Interface edits in an antibody Fv against a cytochrome c5 family protein

The target was a cytochrome c5 family protein: MSKEAIEKRIEPAAQHYVAGEQSDQQASSGGGARSGEQVYNPFCAACHTSGVMGAPKINNAEDWEPRLAQGMDTVLSHAINGYNAMPPKGTCSDCSDDEIQAAIDYMIADI

The starting Fv, numbered sequentially along each chain, was: VH: QITLKESGPTLVKPTQTLTLTCTVSGFSLTRYLIHWIRQPPGKALEWLGVIDSDDNKMYNAAFMSRLTITKDNSKNQVVLTMNNMDPVDTATYYCARQDKARGGLDYWGQGTLVTVSS VL: DIQMTQSPSSLSASVGDRVTITCKASQDIYGDLAWYQQKPGKAPKLLIYDASTRFTGVPDRFSGSGYGTDFTFTISSLQPEDIATYFCQQDHRLPWTFGQGTKLEIK

Computed backbone of the complex, before any changes:
Amino acid sequence: MSKEAIEKRIEPAAQHYVAGEQSDQQASSGGGARSGEQVYNPFCAACHTSGVMGAPKINNAEDWEPRLAQGMDTVLSHAINGYNAMPPKGTCSDCSDDEIQAAIDYMIADI
Amino acid sequence: QITLKESGPTLVKPTQTLTLTCTVSGFSLTRYLIHWIRQPPGKALEWLGVIDSDDNKMYNAAFMSRLTITKDNSKNQVVLTMNNMDPVDTATYYCARQDKARGGLDYWGQGTLVTVSS
Amino acid sequence: DIQMTQSPSSLSASVGDRVTITCKASQDIYGDLAWYQQKPGKAPKLLIYDASTRFTGVPDRFSGSGYGTDFTFTISSLQPEDIATYFCQQDHRLPWTFGQGTKLEIK
Repeated sequence: MSKEAIEKRIEPAAQHYVAGEQSDQQASSGGGARSGEQVYNPFCAACHTSGVMGAPKINNAEDWEPRLAQGMDTVLSHAINGYNAMPPKGTCSDCSDDEIQAAIDYMIADI
Repeated sequence: QITLKESGPTLVKPTQTLTLTCTVSGFSLTRYLIHWIRQPPGKALEWLGVIDSDDNKMYNAAFMSRLTITKDNSKNQVVLTMNNMDPVDTATYYCARQDKARGGLDYWGQGTLVTVSS
Repeated sequence: DIQMTQSPSSLSASVGDRVTITCKASQDIYGDLAWYQQKPGKAPKLLIYDASTRFTGVPDRFSGSGYGTDFTFTISSLQPEDIATYFCQQDHRLPWTFGQGTKLEIK
């Protein structure tokens, strides 16, 4: 159990990374393209770090292989439009489709 | 062989608490989600709630105040508890399995009819 | 909640007939629809998921199609063992919701 891995992945709504501290540090910046990690941490990690409600876990080949076998277009469509317990865009209403794709790419990078 | 089987009382009086047990075989509750669904006589199926492999739960808002779903992985059991039963809760109750890799509910129990009357 | 409207409510057909059942969602569910078969006193069986994909072991005569709000389930050549009630179900959003069913009889 690594503290760094826990801090990076375990971000229950109550932990300091999920709260407005990131918003404060970025309050002056305009919208720009976010990296996959920048989308993942605030919007995807709550469900995809531990696999809540059957969400495929980050970097878990067993979880992701059946989803990827359906084709990346299907994976992206489910992420954008919602599926089962996953809300549209993981509740990131201002994320572009490219930003959602980047978050998916981040989640599968080390498979 | 994958099986699910619901068990518990078939007759419950109004205001009493219903407890149903879903016993599973042929798969691990650490890898699959279990849903509870009911069907009142002559009506459509109604989704009640779900428990995932790590004990996270979601409930239909219409029943949320009266429902609890728990499980014991070592006993292969998922338990539905529904408080304050009323005659309108008379239904056949099912547990069903969700494979996180695909849509739909791939295996169901045979169901158990629960009648709520004095 | 997403309402699922299924038609017809009952249907009588002969062995060998092509049978079609429809399901309409009250809002866009994309391809997130399943079809089930249920015989009296028995557990429902999954036939089709993701609108058109047959579940393991389901005979080729069963098929599904549709996207968005309008879905169709077809039995290409009805067999005597296909007497059952058939349901659609959306899995796009919780709470999951079901059609009221179509009771299929052989005449």

All structures and outcomes described here were computed predictions, and none was measured.

The first mutant combined heavy-chain R31N and K100Y, and it ranked lower than the starting template. Heavy-chain Arg31 had formed a salt bridge with target Glu62, while Lys100 in CDR-H3 had paired with target Asp63 and rested against Gly54. The mutant could not be placed reliably on the target. Removing both positive charges opposite an acidic stretch of helix was a plausible cause, although neither edit could be blamed alone.

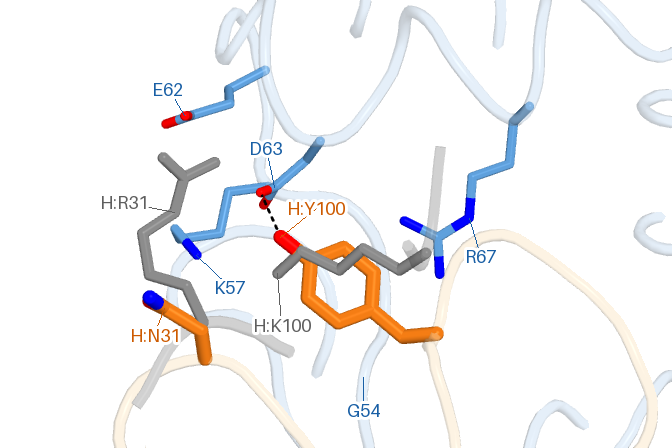
Heavy-chain R31N and K100Y near target Gly54, Lys57, Glu62, Asp63 and Arg67, with old side chains in gray, new ones in orange and target residues in blue. Throughout, dashed lines are the polar contacts of just the one model drawn; the text follows the consensus of the predictions, so the two can differ.

With light-chain R93W, predicted affinity fell. The arginine, in CDR-L3, had only grazed target Asn81, Asn84 and Pro88, and the tryptophan version had no dependable binding geometry. Such faint contacts explained little, though a rigid indole may have been harder to accommodate than a flexible, charged chain.

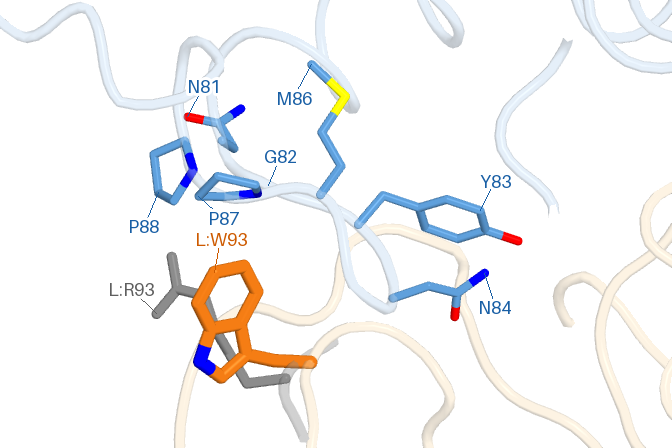
Light-chain R93W beside target Asn81, Tyr83, Asn84 and Pro88.

Light-chain H92L scored below the template. The histidine had made a backbone-to-backbone hydrogen bond with target Asn84, whereas the leucine mutant's placement was uncertain. Because leucine offers the same backbone groups, the loss probably arose from the shape or nonpolar character of its side chain.

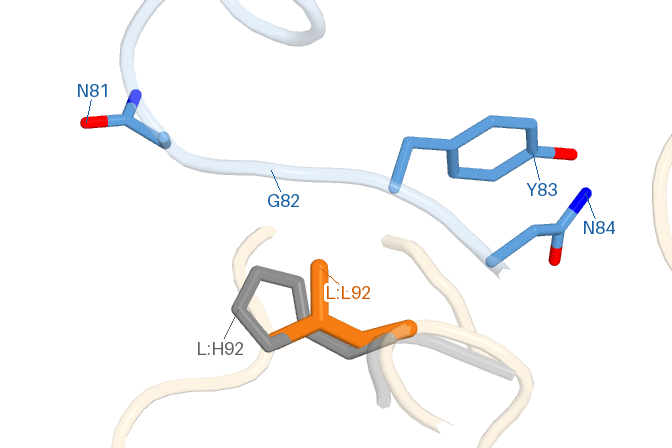
Light-chain H92L, laid onto the template's pose, beside target Asn81, Gly82, Tyr83 and Asn84.

The CDR-L1 edit, light-chain D32H, was expected to hurt binding. The aspartate had hydrogen-bonded to target His78 and lain against Tyr83, and no convincing complex emerged after its replacement. A compact carboxylate presumably made a better partner for the target histidine than a second, bulkier imidazole did.

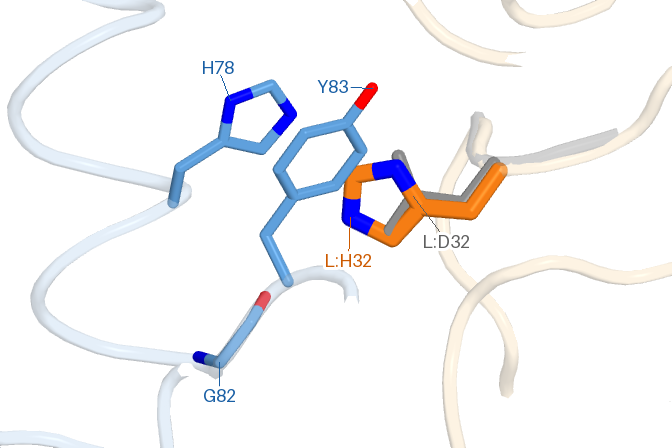
Light-chain D32H, laid onto the template's pose, near target His78, Gly82 and Tyr83.

Predicted affinity rose with light-chain H92T, and this mutant became the template. Threonine kept the backbone hydrogen bond to target Asn84, but the Fv shifted. Light-chain Tyr30 moved from target Asn81 onto Ser77 and His78, and light-chain Tyr67, a framework residue, gained a hydrogen bond to target Thr74. In exchange, light-chain Asp91 lost its backbone-to-backbone bond with target Asn84, and light-chain Leu94 left target Ala85. Given the result with leucine, the benefit seemed to come from a short, polar side chain that let the light chain settle along the target helix.

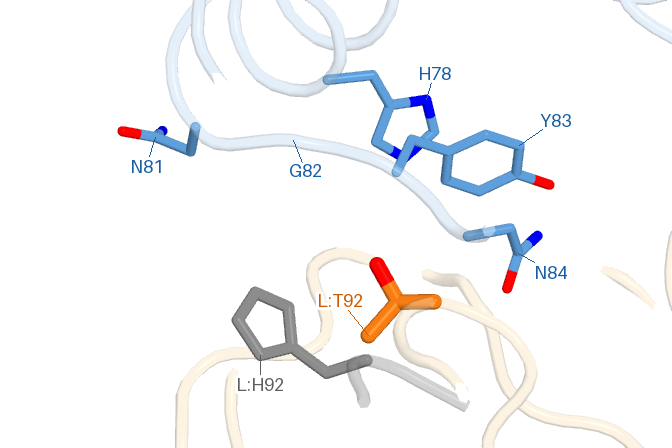
Light-chain H92T with target His78, Asn81, Tyr83 and Asn84.

A mutant carrying light-chain D91K and R93F ranked lower than the new template. Lysine preserved the backbone hydrogen bond from position 91 to target Asn84, but phenylalanine lost the arginine's bond to the backbone of target Asn81 and merely brushed that region. The Fv moved, giving light-chain Asp32 hydrogen bonds to target Gln70 and Tyr83, yet these did not compensate. Either the charge reversal or the loss of arginine could have been responsible.

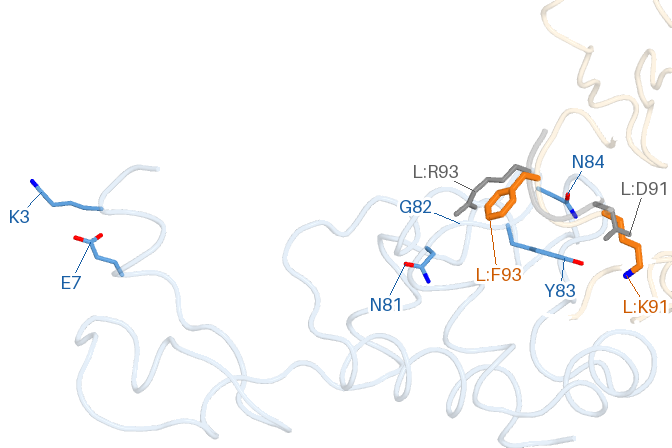
Light-chain D91K and R93F with target Lys3, Glu7, Asn81 and Asn84.

Heavy-chain Y59F left the ranking about the same and was not adopted. Neither ring made a persistent contact with the target from this CDR-H2 position, so the hydroxyl appeared to contribute little.

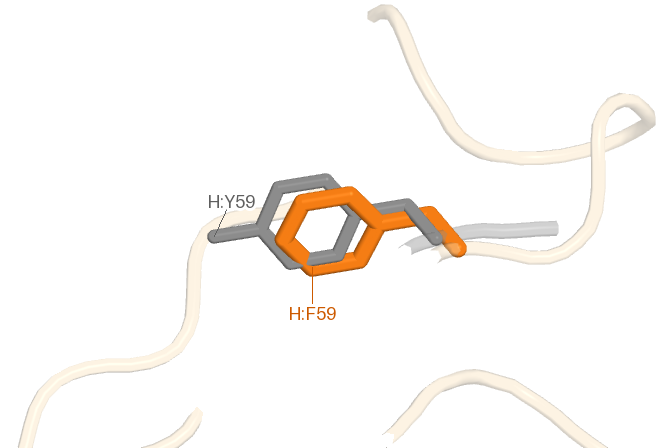
Heavy-chain Y59F, with no target residue near enough to be drawn.

Heavy-chain R31N together with light-chain W96N scored far below the template. The tryptophan, in CDR-L3, had both pressed against target Asn84 and hydrogen-bonded to it, and the mutant yielded no trustworthy arrangement. Since heavy-chain Arg31 no longer held a stable contact in this template, loss of the large indole was the likelier cause, although that edit was not tested alone.

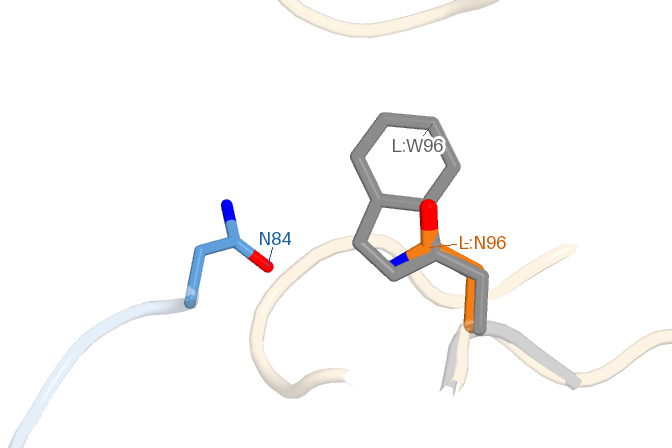
Light-chain W96N, laid onto the template's pose, beside target Asn84.

Heavy-chain D54Y was expected to help and was carried forward. The aspartate in CDR-H2 had scarcely reached target Ser50. Tyrosine hydrogen-bonded to the backbone of that serine and lay against both it and target Val52. The longer side chain apparently bridged a gap, offering the loop a ring for packing as well as a polar group.

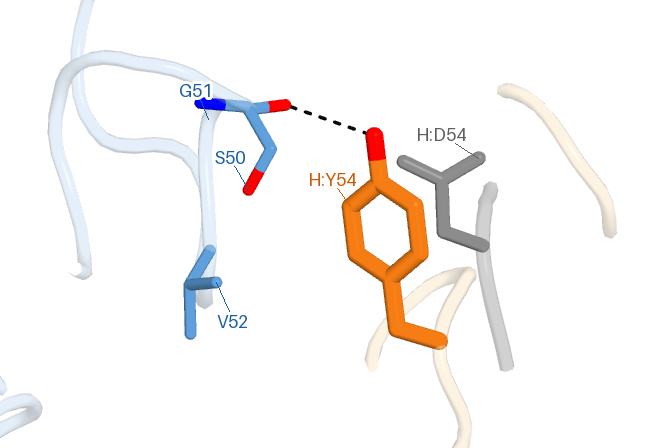
Heavy-chain D54Y beside target Ser50, Gly51 and Val52.

Combining heavy-chain Q98E with light-chain D50L gave a higher-ranking mutant, and both edits entered the template. Neither glutamine nor glutamate at the CDR-H3 position engaged the target consistently. In CDR-L2, leucine sat against target Gln70 as aspartate had, while heavy-chain Met58 lost contact with target Ala85. Leucine may have covered the glutamine without the cost of burying a charge, but the contacts neither explained the gain nor assigned it to one edit.

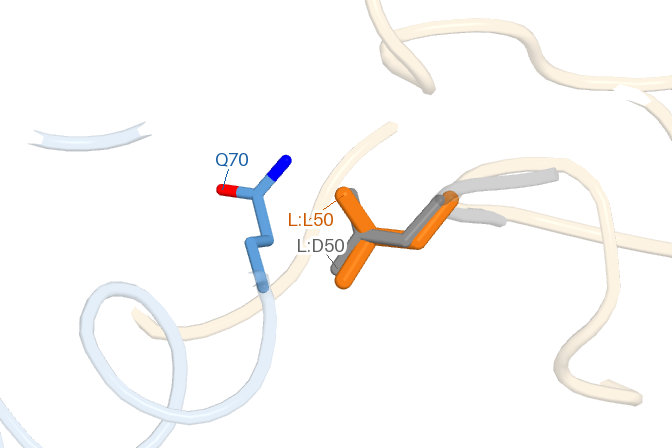
Light-chain D50L beside target Gln70.

Heavy-chain Y54D and light-chain T92H restored two starting residues, and predicted affinity fell sharply. Aspartate gave up the tyrosine's hydrogen bond and packing at target Ser50. Histidine kept the backbone bond to target Asn84 and leaned on Asn81, but the Fv shifted, taking light-chain Tyr30 off target Ser77 and His78 and breaking the bond from light-chain Asp32 to target Gln70. Gains elsewhere, including the salt bridge between heavy-chain Arg31 and target Glu62, did not make up the difference. This agreed with the separate benefits of the two edits that had been undone.

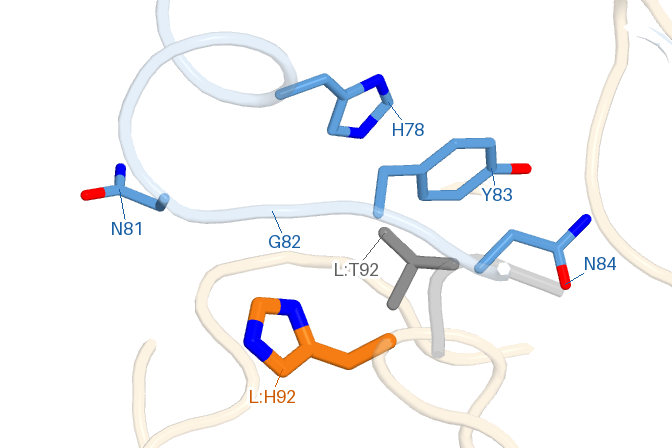
Light-chain T92H with target His78, Asn81, Tyr83 and Asn84.

The heavy-chain L33M mutant scored about level with the template, which was retained. Leucine in CDR-H1 had contacted target Met53, and methionine did so while also reaching Gly54. Either hydrophobic side chain seemed adequate, and the added contact brought no evident advantage.

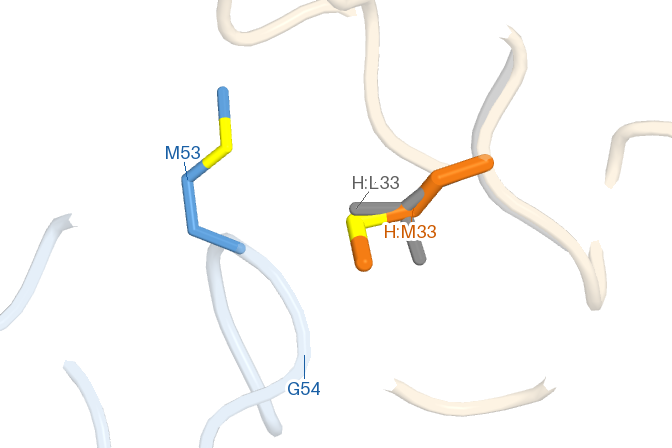
Heavy-chain L33M beside target Met53 and Gly54.

Light-chain Y30F and L50D, made together, ranked lower. Phenylalanine still lay along target Ser77, His78 and Asn81, but lacked the tyrosine's hydrogen bond to Asn81 and its contact with Thr74. Aspartate replaced leucine's packing against target Gln70 with a hydrogen bond. Light-chain Asp32, Tyr67 and Arg93 also lost their bonds to target Gln70, Thr74 and Asn84, respectively. A thinner polar network could have accounted for the decline, though each edit's share remained unknown.

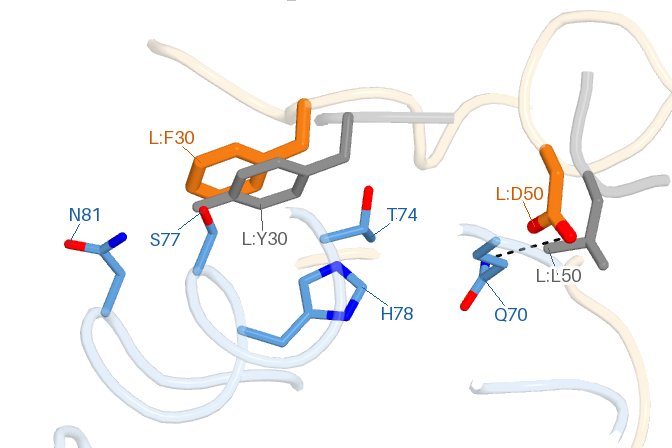
Light-chain Y30F and L50D with target Gln70, Thr74, Ser77, His78 and Asn81.

Predicted affinity was essentially unchanged by heavy-chain K100R, and the edit was not kept. Arginine exchanged the lysine's salt bridge with target Asp63 and its backbone bond to Arg67 for hydrogen bonds to the backbones of target Gly51 and Ala55. Both residues touched target Gly54 and sat near the like charge of Lys57. The two arrangements appeared to be of similar value.

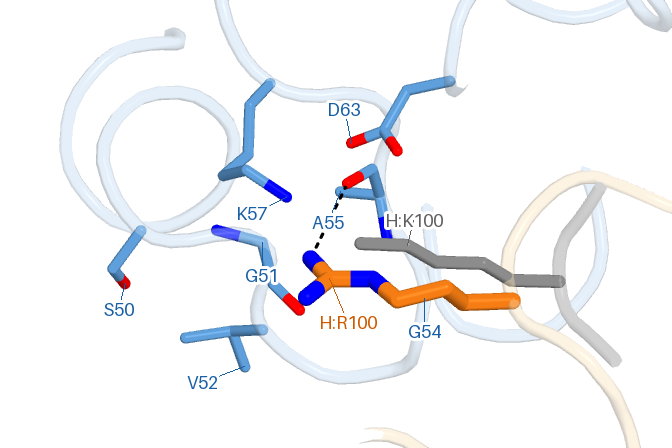
Heavy-chain K100R among target Gly51, Gly54, Ala55, Lys57 and Asp63.

Heavy-chain R31H ranked alongside the template and did not replace it. The arginine had only a glancing contact with target Glu62, and histidine made no lasting one. Heavy-chain Val50 also came away from target Met53, without apparent cost. Position 31 thus seemed peripheral in this orientation of the Fv.

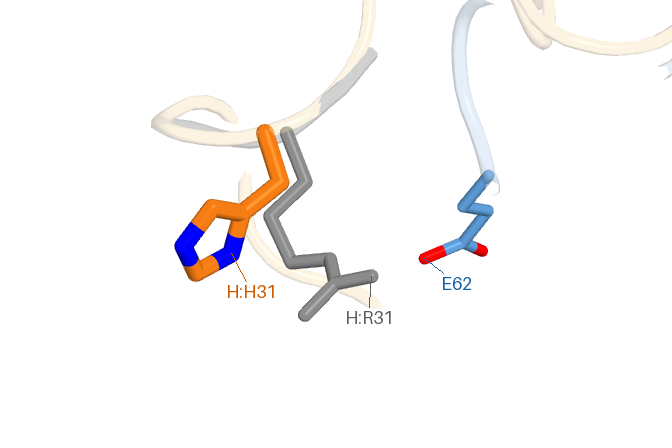
Heavy-chain R31H near target Glu62.

The best design carried heavy-chain D54Y and Q98E with light-chain D50L and H92T. It ranked far higher than the starting Fv, and its interface was predicted with moderate confidence.

Its sequence was: VH: QITLKESGPTLVKPTQTLTLTCTVSGFSLTRYLIHWIRQPPGKALEWLGVIDSYDNKMYNAAFMSRLTITKDNSKNQVVLTMNNMDPVDTATYYCAREDKARGGLDYWGQGTLVTVSS VL: DIQMTQSPSSLSASVGDRVTITCKASQDIYGDLAWYQQKPGKAPKLLIYLASTRFTGVPDRFSGSGYGTDFTFTISSLQPEDIATYFCQQDTRLPWTFGQGTKLEIK

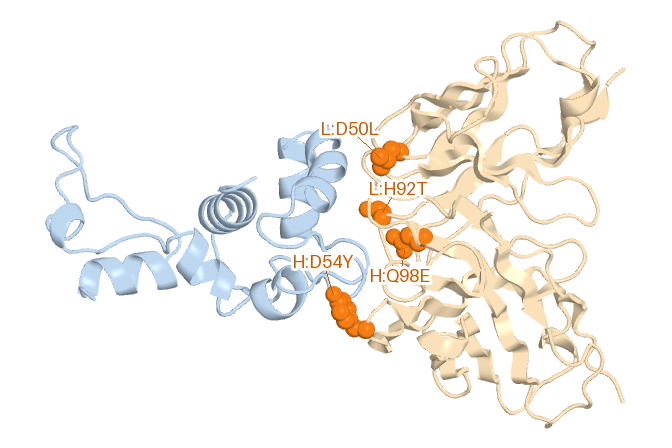
The whole final complex, with the target in pale blue, the Fv in pale orange and side chains that differ from the start as orange spheres.

Overall, the predictions favored a light chain that followed the target helix from Gln70 to Asn81 and held the adjoining loop at Tyr83 and Asn84. Along the helix, the preferred light-chain residues were Tyr30, offering a ring and a hydroxyl, Asp32 as a small hydrogen-bond acceptor, and nonpolar Leu50, with framework Tyr67 adding a hydrogen bond. At the loop, they were a short, polar Thr92, a flexible Arg93 and a large Trp96, with the CDR-L3 backbone supplying much of the hydrogen bonding. The evidence for light-chain Tyr30, Leu50 and Trp96, as for heavy-chain Glu98, came only from paired edits.

On the heavy chain, the predictions favored Tyr54 reaching target Ser50, and accepted either leucine or methionine at position 33 against target Met53 and either long basic residue at position 100. Heavy-chain positions 31 and 59 offered no gain with the residues tried. The changes they disfavored were histidine or leucine at light-chain 92, histidine at light-chain 32, tryptophan at light-chain 93 and aspartate at heavy-chain 54, along with the pairs that removed light-chain Trp96, light-chain Asp91 and Arg93, light-chain Tyr30 and Leu50, or both heavy-chain positive charges facing target Glu62 and Asp63.